Our target was a nucleoside-diphosphate kinase from the Terrabacteria group: MIEQCYVMVKPGFTKPEVIQKTINTIISKDFKLVDSSYIYYDEECARLHYIEKEVRPYFCELVKYLTSGPAFGMIFEGEDAVPAIRSIVEDLRHDLKVECNLQTDVMRNVLHCSSKTKVGNKMLELDTQREIALFYYLKEKTERL

Our starting design was a minibinder of 63 residues: QREKDLDLLWRAMVVYYARNGYPAFDPDSPEGKAAFEEFLRKQGRSLEFIYENLLAIEGSDDF

Predicted complex (target, then binder):
């Protein structure tokens, strides 16, 4: 099934070489880059991006991190894009941590990628749709400035 | 906070659909909001449905 996947280079890691390596790696696996932009999450958008985690003790730190500087959002499209690109991103994240010479945890781990979500007995697209919607909303705000 | 979250979700989803070839709904008018809610209703959805399903996502510590 053709679907879209959101990939984001997280704040603090948005150097051009990181962005270009991410794009090149994913498109080399036959995924199409639909759109991309630097974006600035504000608190309300960062909250909604992670809203299912609101009840977790790390939520405030997560929102503070996502709002701490520019991110680079990317929308890819292709066959089974979410699970396939998620696997690509896992490998790529490993390589990028080495190249960035960084000590990272699961929060500051260079890349975010959409995941498949489950509510009850269904796999739902709402997680990815919310991420893409916020990306376009934030991109549109930047373009108006 | 729920109202703020729903307002933002509405505004973001309007942009999402506009970028995917659907009509642009005016996010700053009651008529635009009503039209978007009817658009979702015809697809069997509502903003509240979307929001509550996001909250119900079974957890992971994947960021």
């Amino acid at each position: 099934m053709i679907e879209q996947c959101y990939v984001m280079v997280k704040p603090g890691f948005t150097k051009p070489e990181v962005i270009q390596k991410t794009i090149n790696t994913i498109i080399s696996k036959d995924f199409k880059l639909v759109d991309s932009s630097y974006i600035y999450y504000d608190e309300e958008c960062a909250r909604l991006h992670y809203i299912e985690k609101e009840v977790r003790p790390y939520f405030c730190e997560l929102v503070k991190y996502l709002t701490s500087g520019p991110a680079f959002g990317m929308i890819f499209e292709g066959e089974d894009a979410v699970p396939a690109i998620r696997s690509i991103v896992e490998d790529l994240r490993h390589d990028l941590k080495v190249e960035c010479n960084l000590q990272t945890d699961v929060m500051r781990n260079v890349l975010h990628c959409s995941s498949k979500t489950k509510v009850g007995n269904k796999m739902l697209e709402l997680d990815t749709q919310r991420e893409i919607a916020l990306f376009y909303y934030l991109k549109e705000k930047t373009e108006r400035l | 906070q729920r109202e703020k979250d729903l307002d933002l979700l509405w505004r973001a989803m309007v942009v999402y659909y506009a970028r995917n070839g659907y009509p642009a709904f005016d996010p700053d008018s009651p008529e635009g909001k009503a039209a978007f809610e009817e658009f979702l209703r015809k697809q069997g959805r509502s903003l509240e449905f979307i929001y509550e399903n996001l909250l119900a996502i079974e957890g992971s510590d994947d960021f």

Let's begin with the site. The binder's first helix lay across a helical surface of the target, with Leu48, Ala133, Leu134 and Tyr137 in the middle and charged residues around the rim. Its third helix rested against target Ile51 and Leu126. Its tail ran past target Arg86 and ended among target Tyr50, Lys53, Tyr58, Leu62 and Val106.

Every structure and binding effect here was inferred by computation, and none was measured. A script chose the edits, making each mutant from the running best.

## Mutant 1

L8K/F63I was predicted to leave the stability of the complex about unchanged, so the starting design stayed. In the first helix, Lys8 kept most of leucine's neighbors, losing target Leu134 but forming a salt bridge with target Asp42. At the tail's tip, Ile63 still sat against target Tyr58, Leu62 and Val106, while its backbone hydrogen bonding moved from target Tyr50 and His112 to Lys10. Both replacements may have offered enough hydrocarbon to stand in.

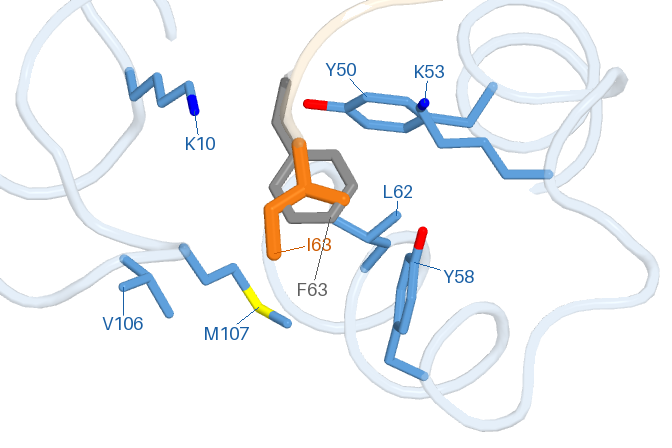
F63I is shown with target Tyr58, Leu62 and Val106, with the old side chain gray, the new one orange and target residues blue. In every panel, a dashed line is a polar contact in that particular model; the text goes by what most predictions agree on, which may be fewer bonds.

## Mutant 2

A12V/I57V made no appreciable difference to predicted stability and was set aside. Val12, in the first helix, kept target Ala133 and Tyr137 but lost Leu134. Val57, in the tail, kept target Glu52 but lost Asp127. These modest changes in size were apparently tolerated.

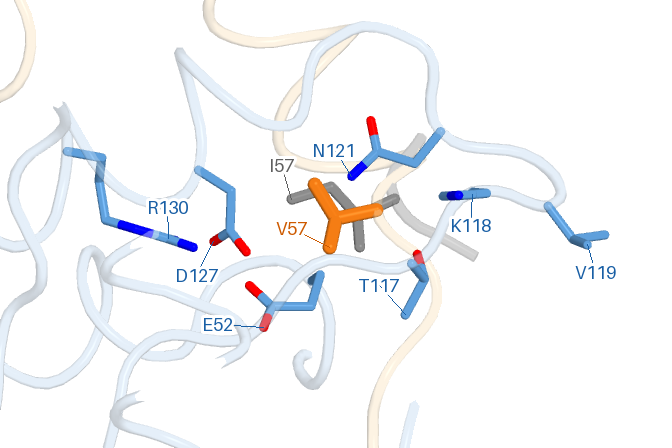
I57V is shown with target Glu52, Thr117 and Asp127.

## Mutant 3

Y16D/Y51F was predicted to destabilize the complex and was dropped. Binder Tyr16 had stretched across target Gln129, Ile132 and Ala133, whereas aspartate reached only Ala133. Phe51, in the third helix, settled against target Ile51, which tyrosine had only grazed. The likelier cost was trading a broad ring for a short, charged group at position 16, though the edits were not separated.

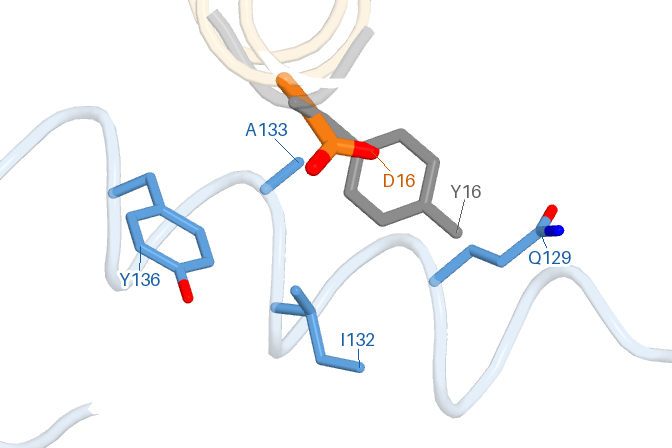
Y16D is shown with target Gln129, Ile132, Ala133 and Tyr136.

## Mutant 4

With R19Q/L54Y, the prediction was a less stable complex, and the running best stood. In the first helix, Gln19 still touched target Tyr136 but gave up arginine's salt bridges to target Asp35 and Glu143. In the third, Tyr54 retained leucine's partners, target Leu126 and Arg130. Either the missing charge or the added bulk could have been responsible.

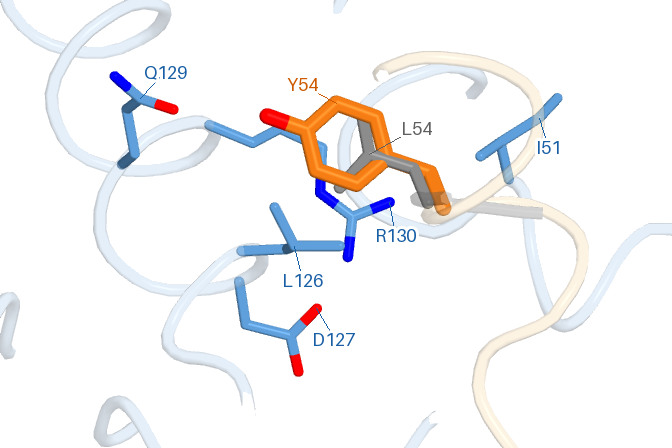
L54Y appears with target Leu126, Asp127 and Arg130.

## Mutant 5

A12P/N53D was predicted neither to stabilize nor to destabilize the complex, and was not kept. Binder Pro12 preserved alanine's contacts with target Ala133, Leu134 and Tyr137, while position 53, in the third helix, shifted from target Leu126 to Val119. Proline usually strains a helix, but its compact, nonpolar ring may have suited this spot.

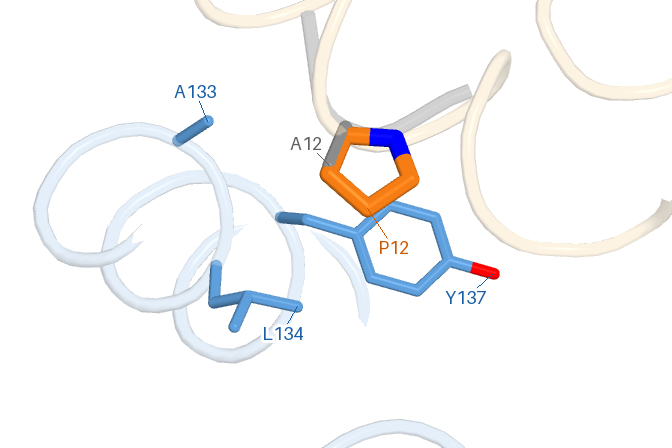
A12P appears with target Ala133, Leu134 and Tyr137.

## Mutant 6

I50M/D62N was predicted to stabilize the complex and became the running best. In the third helix, Met50 leaned on target Leu126, as isoleucine had. The tail changed more. Binder Asp62 had formed a salt bridge with target Arg86, whereas asparagine hydrogen-bonded to target Arg86, Ser115 and the backbone of Cys113.

Why might that help? An amide can donate hydrogen bonds as well as accept them, which a carboxylate cannot. That is a plausible source of the gain, although methionine may have contributed.

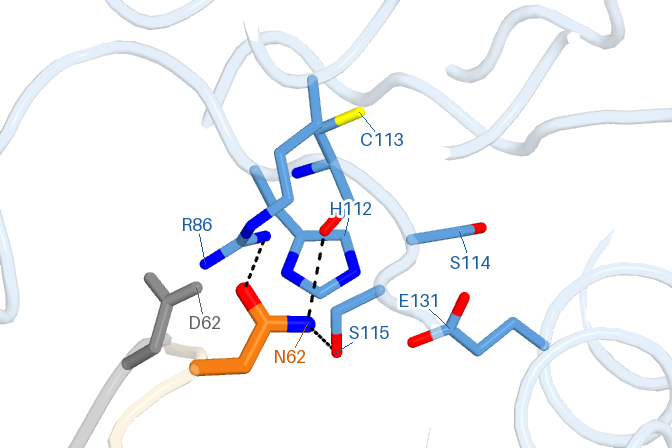
D62N is shown with target Arg86, Cys113 and Ser115.

## Mutant 7

L9R/R19W/F63Y was predicted to destabilize the complex severely and was discarded. Previously, binder Leu9 had covered target Leu48, binder Arg19 had paired with target Asp35, and binder Phe63 had nestled against target Leu62 and Val106. The mutant could not be placed reliably on the target, so we had no new contacts to read. Adding polarity at hydrophobic contacts while removing a salt bridge may have been too much.

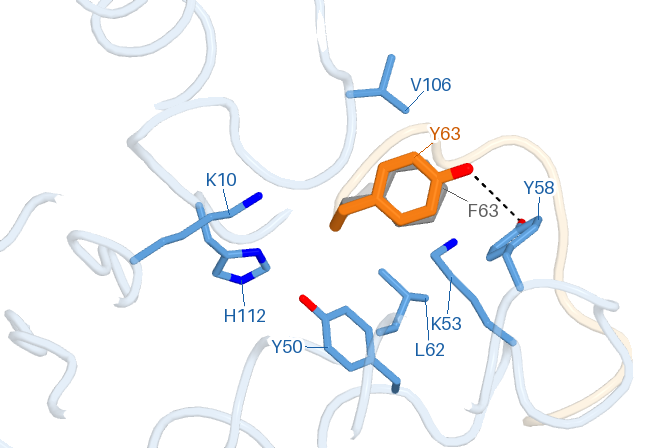
F63Y is shown with target Tyr50, Tyr58, Leu62 and Val106.

## Mutant 8

For S60D/N62D/F63V, predicted stability was about level with the running best, which stayed. Returning binder position 62 to aspartate removed the amide's hydrogen bonds but gave salt bridges to target Arg86 and Arg93, and binder Asp60 also paired with that Arg86. The binder's smaller Val63 lost target Tyr58 and Val106 while picking up Tyr50. New charge pairs may have offset the losses.

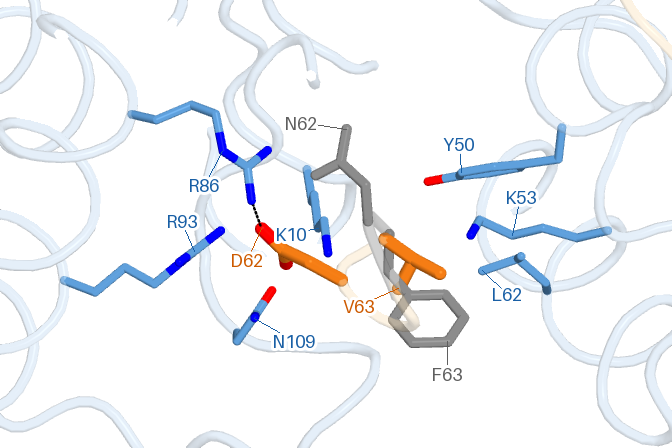
F63V and N62D appear with target Tyr50, Leu62, Arg86 and Arg93.

## Mutant 9

Q1Y/I57K destabilized the modelled complex and went no further. At the binder's N-terminus, tyrosine touched target Arg47 just as glutamine had. In the tail, Lys57 lost isoleucine's contact with target Leu124 but gained a salt bridge to target Asp127. These contacts did not clearly explain the result.

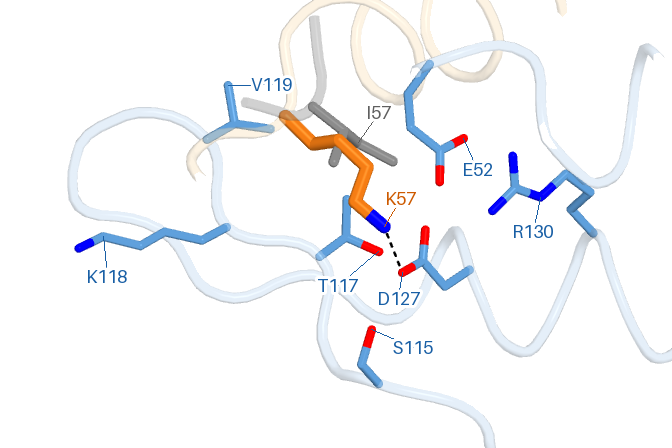
I57K appears with target Glu52, Thr117 and Asp127.

## Mutant 10

Destabilization was the prediction for R19F/Y51W, so neither edit was retained. Binder Phe19 lay against target Tyr136 but could not replace arginine's salt bridge to Asp35. Binder Trp51 met target Ile51, as tyrosine had. Together with the earlier glutamine, this suggested that position 19 needed charge as well as packing, though the bulkier tryptophan could also have mattered.

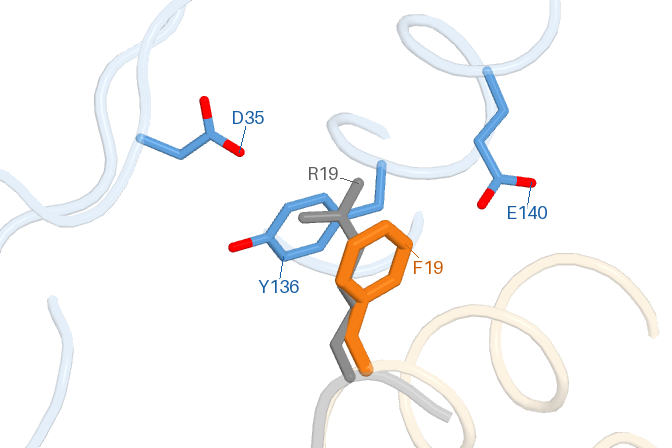
R19F is shown with target Asp35, Tyr136 and Glu140.

## Mutant 11

A12E/Y16Q was predicted to destabilize the complex greatly and was rejected. Binder Ala12 and Tyr16 had together covered target Ile132, Ala133, Leu134 and Tyr137, and no trustworthy arrangement emerged for the mutant. Since valine and proline had been tolerated at position 12, burying glutamate's longer, charged side chain was a likely problem. Losing the neighboring ring may have compounded it.

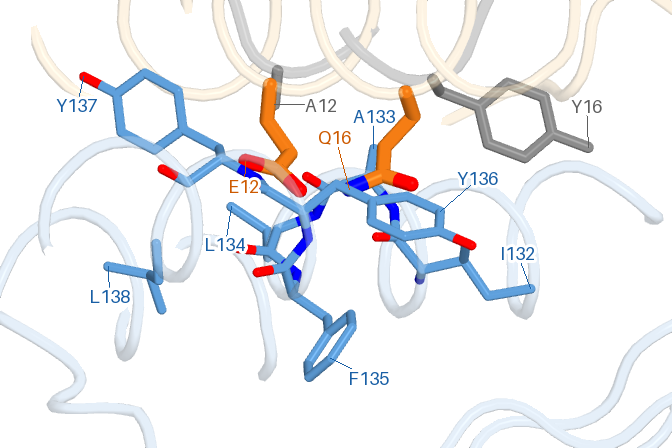
Y16Q and A12E are laid onto the earlier design's pose, with target Ile132, Ala133, Leu134 and Tyr137.

## Mutant 12

A24R/E58K stabilized the predicted complex, and both edits were carried forward. Neither of these binder loop positions had held a steady contact. Now Arg24 reached target Glu140 to form a salt bridge, while Lys58 still had no lasting partner. Elsewhere, binder Met50 gained target Arg130. The new bridge offered the simplest explanation, but both edits also made the binder less negative, which might suit a site with many acidic residues.

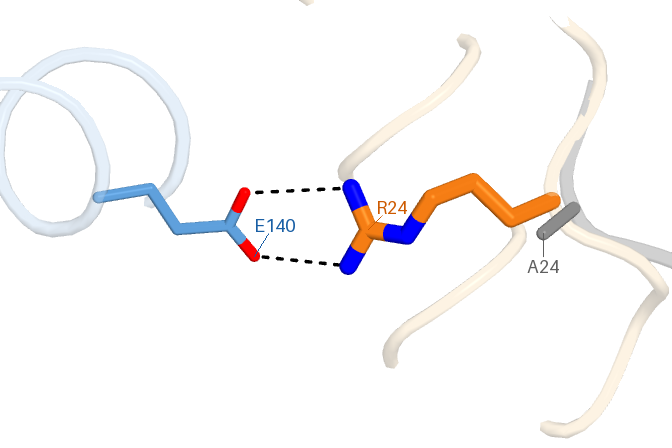
A24R is shown with target Glu140.

## Mutant 13

Q1N/N20Q/I57N was predicted to stabilize the complex further and took over as the running best. Yet binder Asn1 only brushed target Arg47, and position 20, in the first helix, had no steady contact before or after. Binder Asn57 lost target Thr117 and scarcely reached Glu52.

So the edited residues' contacts did not explain the gain. In the third helix, however, Phe49 now met target Val119 and Leu124, and Met50 added target Gln129. Perhaps that helix had seated itself better.

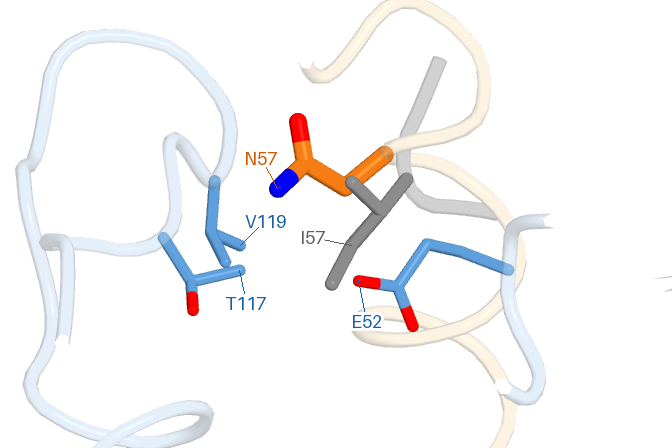
I57N is shown with target Glu52, Thr117 and Val119.

## Mutant 14

L8G/R24M lowered the predicted stability of the complex and was dropped. Binder Leu8 had fitted against target Glu44, Cys45, Leu48 and Tyr137, and glycine left only a glancing contact with Leu48. Binder Met24 lost the salt bridge to target Glu140. Either loss could have mattered, and glycine's flexibility may also have loosened the first helix.

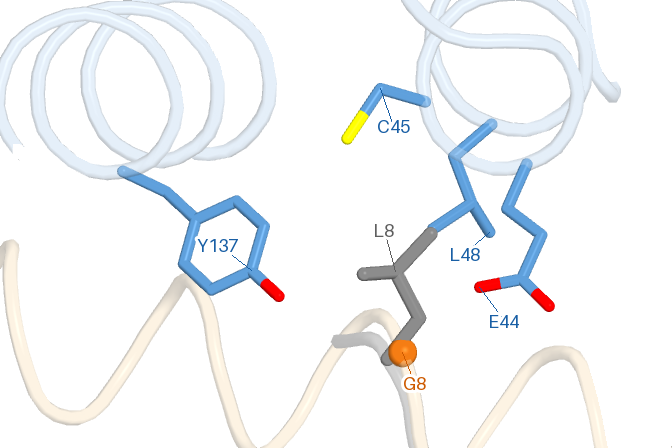
L8G appears with target Glu44, Cys45, Leu48 and Tyr137.

## Mutant 15

A large destabilization was predicted for L9G/L54V/F63M, leaving the running best in place. In the first helix, Gly9 nearly let go of target Leu48. In the third, Val54 no longer reached target Asp127. In the tail, Met63 kept its backbone hydrogen bonds but exchanged target Leu62 and Val106 for Met107. Packing had thinned across the interface, which probably accounted for the size of the effect.

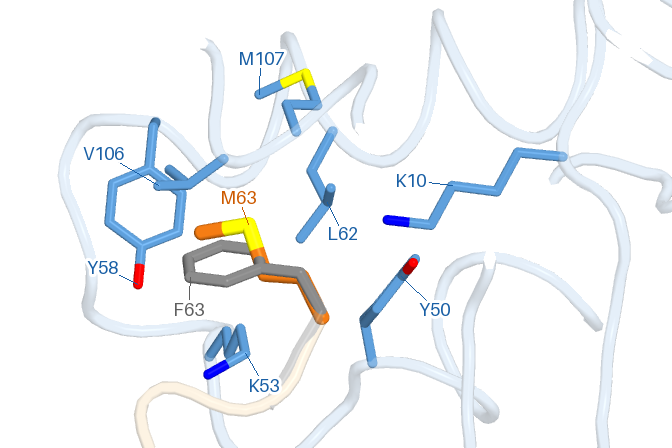
F63M appears with target Tyr58, Leu62, Val106 and Met107.

## Mutant 16

Y16F/L54I left predicted stability essentially where it was and was not adopted. Binder Phe16 kept tyrosine's contacts with target Gln129, Ile132 and Ala133, suggesting that the ring mattered more than the hydroxyl. Binder Ile54 retained target Leu126, Asp127 and Arg130 and added Glu52, consistent with a swap that preserved size and hydrophobicity.

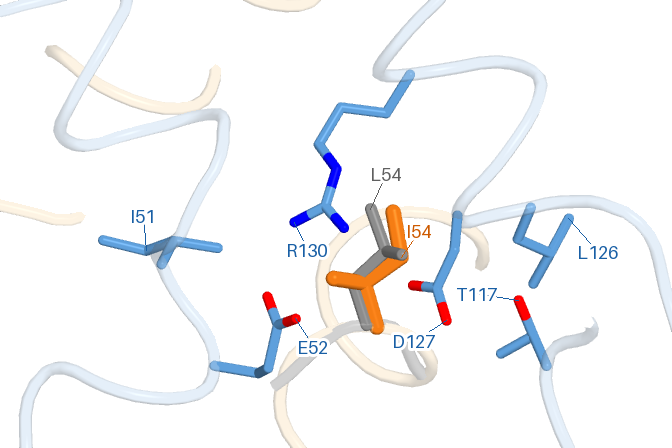
L54I is shown with target Glu52, Leu126, Asp127 and Arg130.

## Mutant 17

L55D/N62D was predicted to destabilize the complex and was not kept. In the third helix, Asp55 lost leucine's contact with target Ile51. Binder Asp62 regained a salt bridge to target Arg86 but surrendered the hydrogen bonds to Ser115 and Cys113. The same reversal had been tolerated in mutant 8, so the cost may have come from position 55, or from the absence of that mutant's other tail edits.

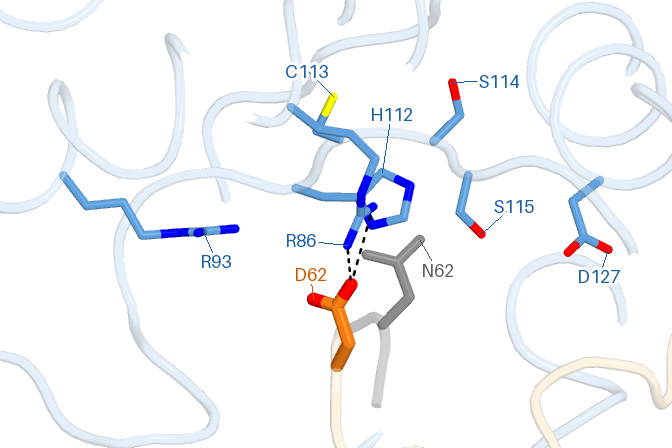
N62D is shown with target Arg86, Cys113 and Ser115.

## The design and its lessons

The overall best was mutant 13, carrying Q1N/N20Q/A24R/I50M/I57N/E58K/D62N: NREKDLDLLWRAMVVYYARQGYPRFDPDSPEGKAAFEEFLRKQGRSLEFMYENLLANKGSDNF

Its complex was predicted to be far more stable than the starting one, and its interface was modelled with confidence.

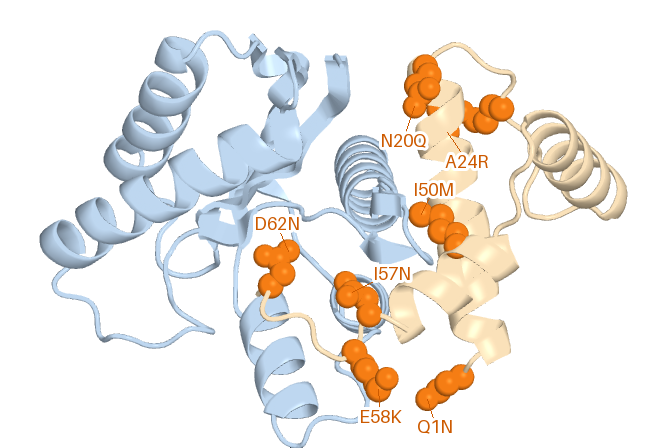
The whole final complex is shown with the target pale blue, the binder pale orange and side chains that differ from the start as orange spheres.

So what did this target want from a binder? Edits always came in groups, so each preference is an inference.

Along the binder's first helix, the predictions favored a hydrophobic face: leucines at 8 and 9 against target Leu48, a small nonpolar residue at 12, and an aromatic ring at 16. Lysine was tolerated at 8. At the rim, they favored binder arginines at 19 and 24, near target Asp35 and Glu140.

In the third helix, they favored Met50 and leucine or isoleucine at 54 against target Leu126, with binder Leu55 on target Ile51. In the tail, they favored asparagine at 62 for its hydrogen bonds, although aspartate passed in a more acidic tail. Binder Phe63 remained in the best design, with isoleucine and valine tolerated there.

The predictions argued against glycine at binder positions 8 and 9, and against acidic residues at 12, 16 and 55, where the target offered nonpolar surface. Every mutant that replaced binder Leu9 or Arg19 was also predicted to destabilize the complex, which favored keeping both.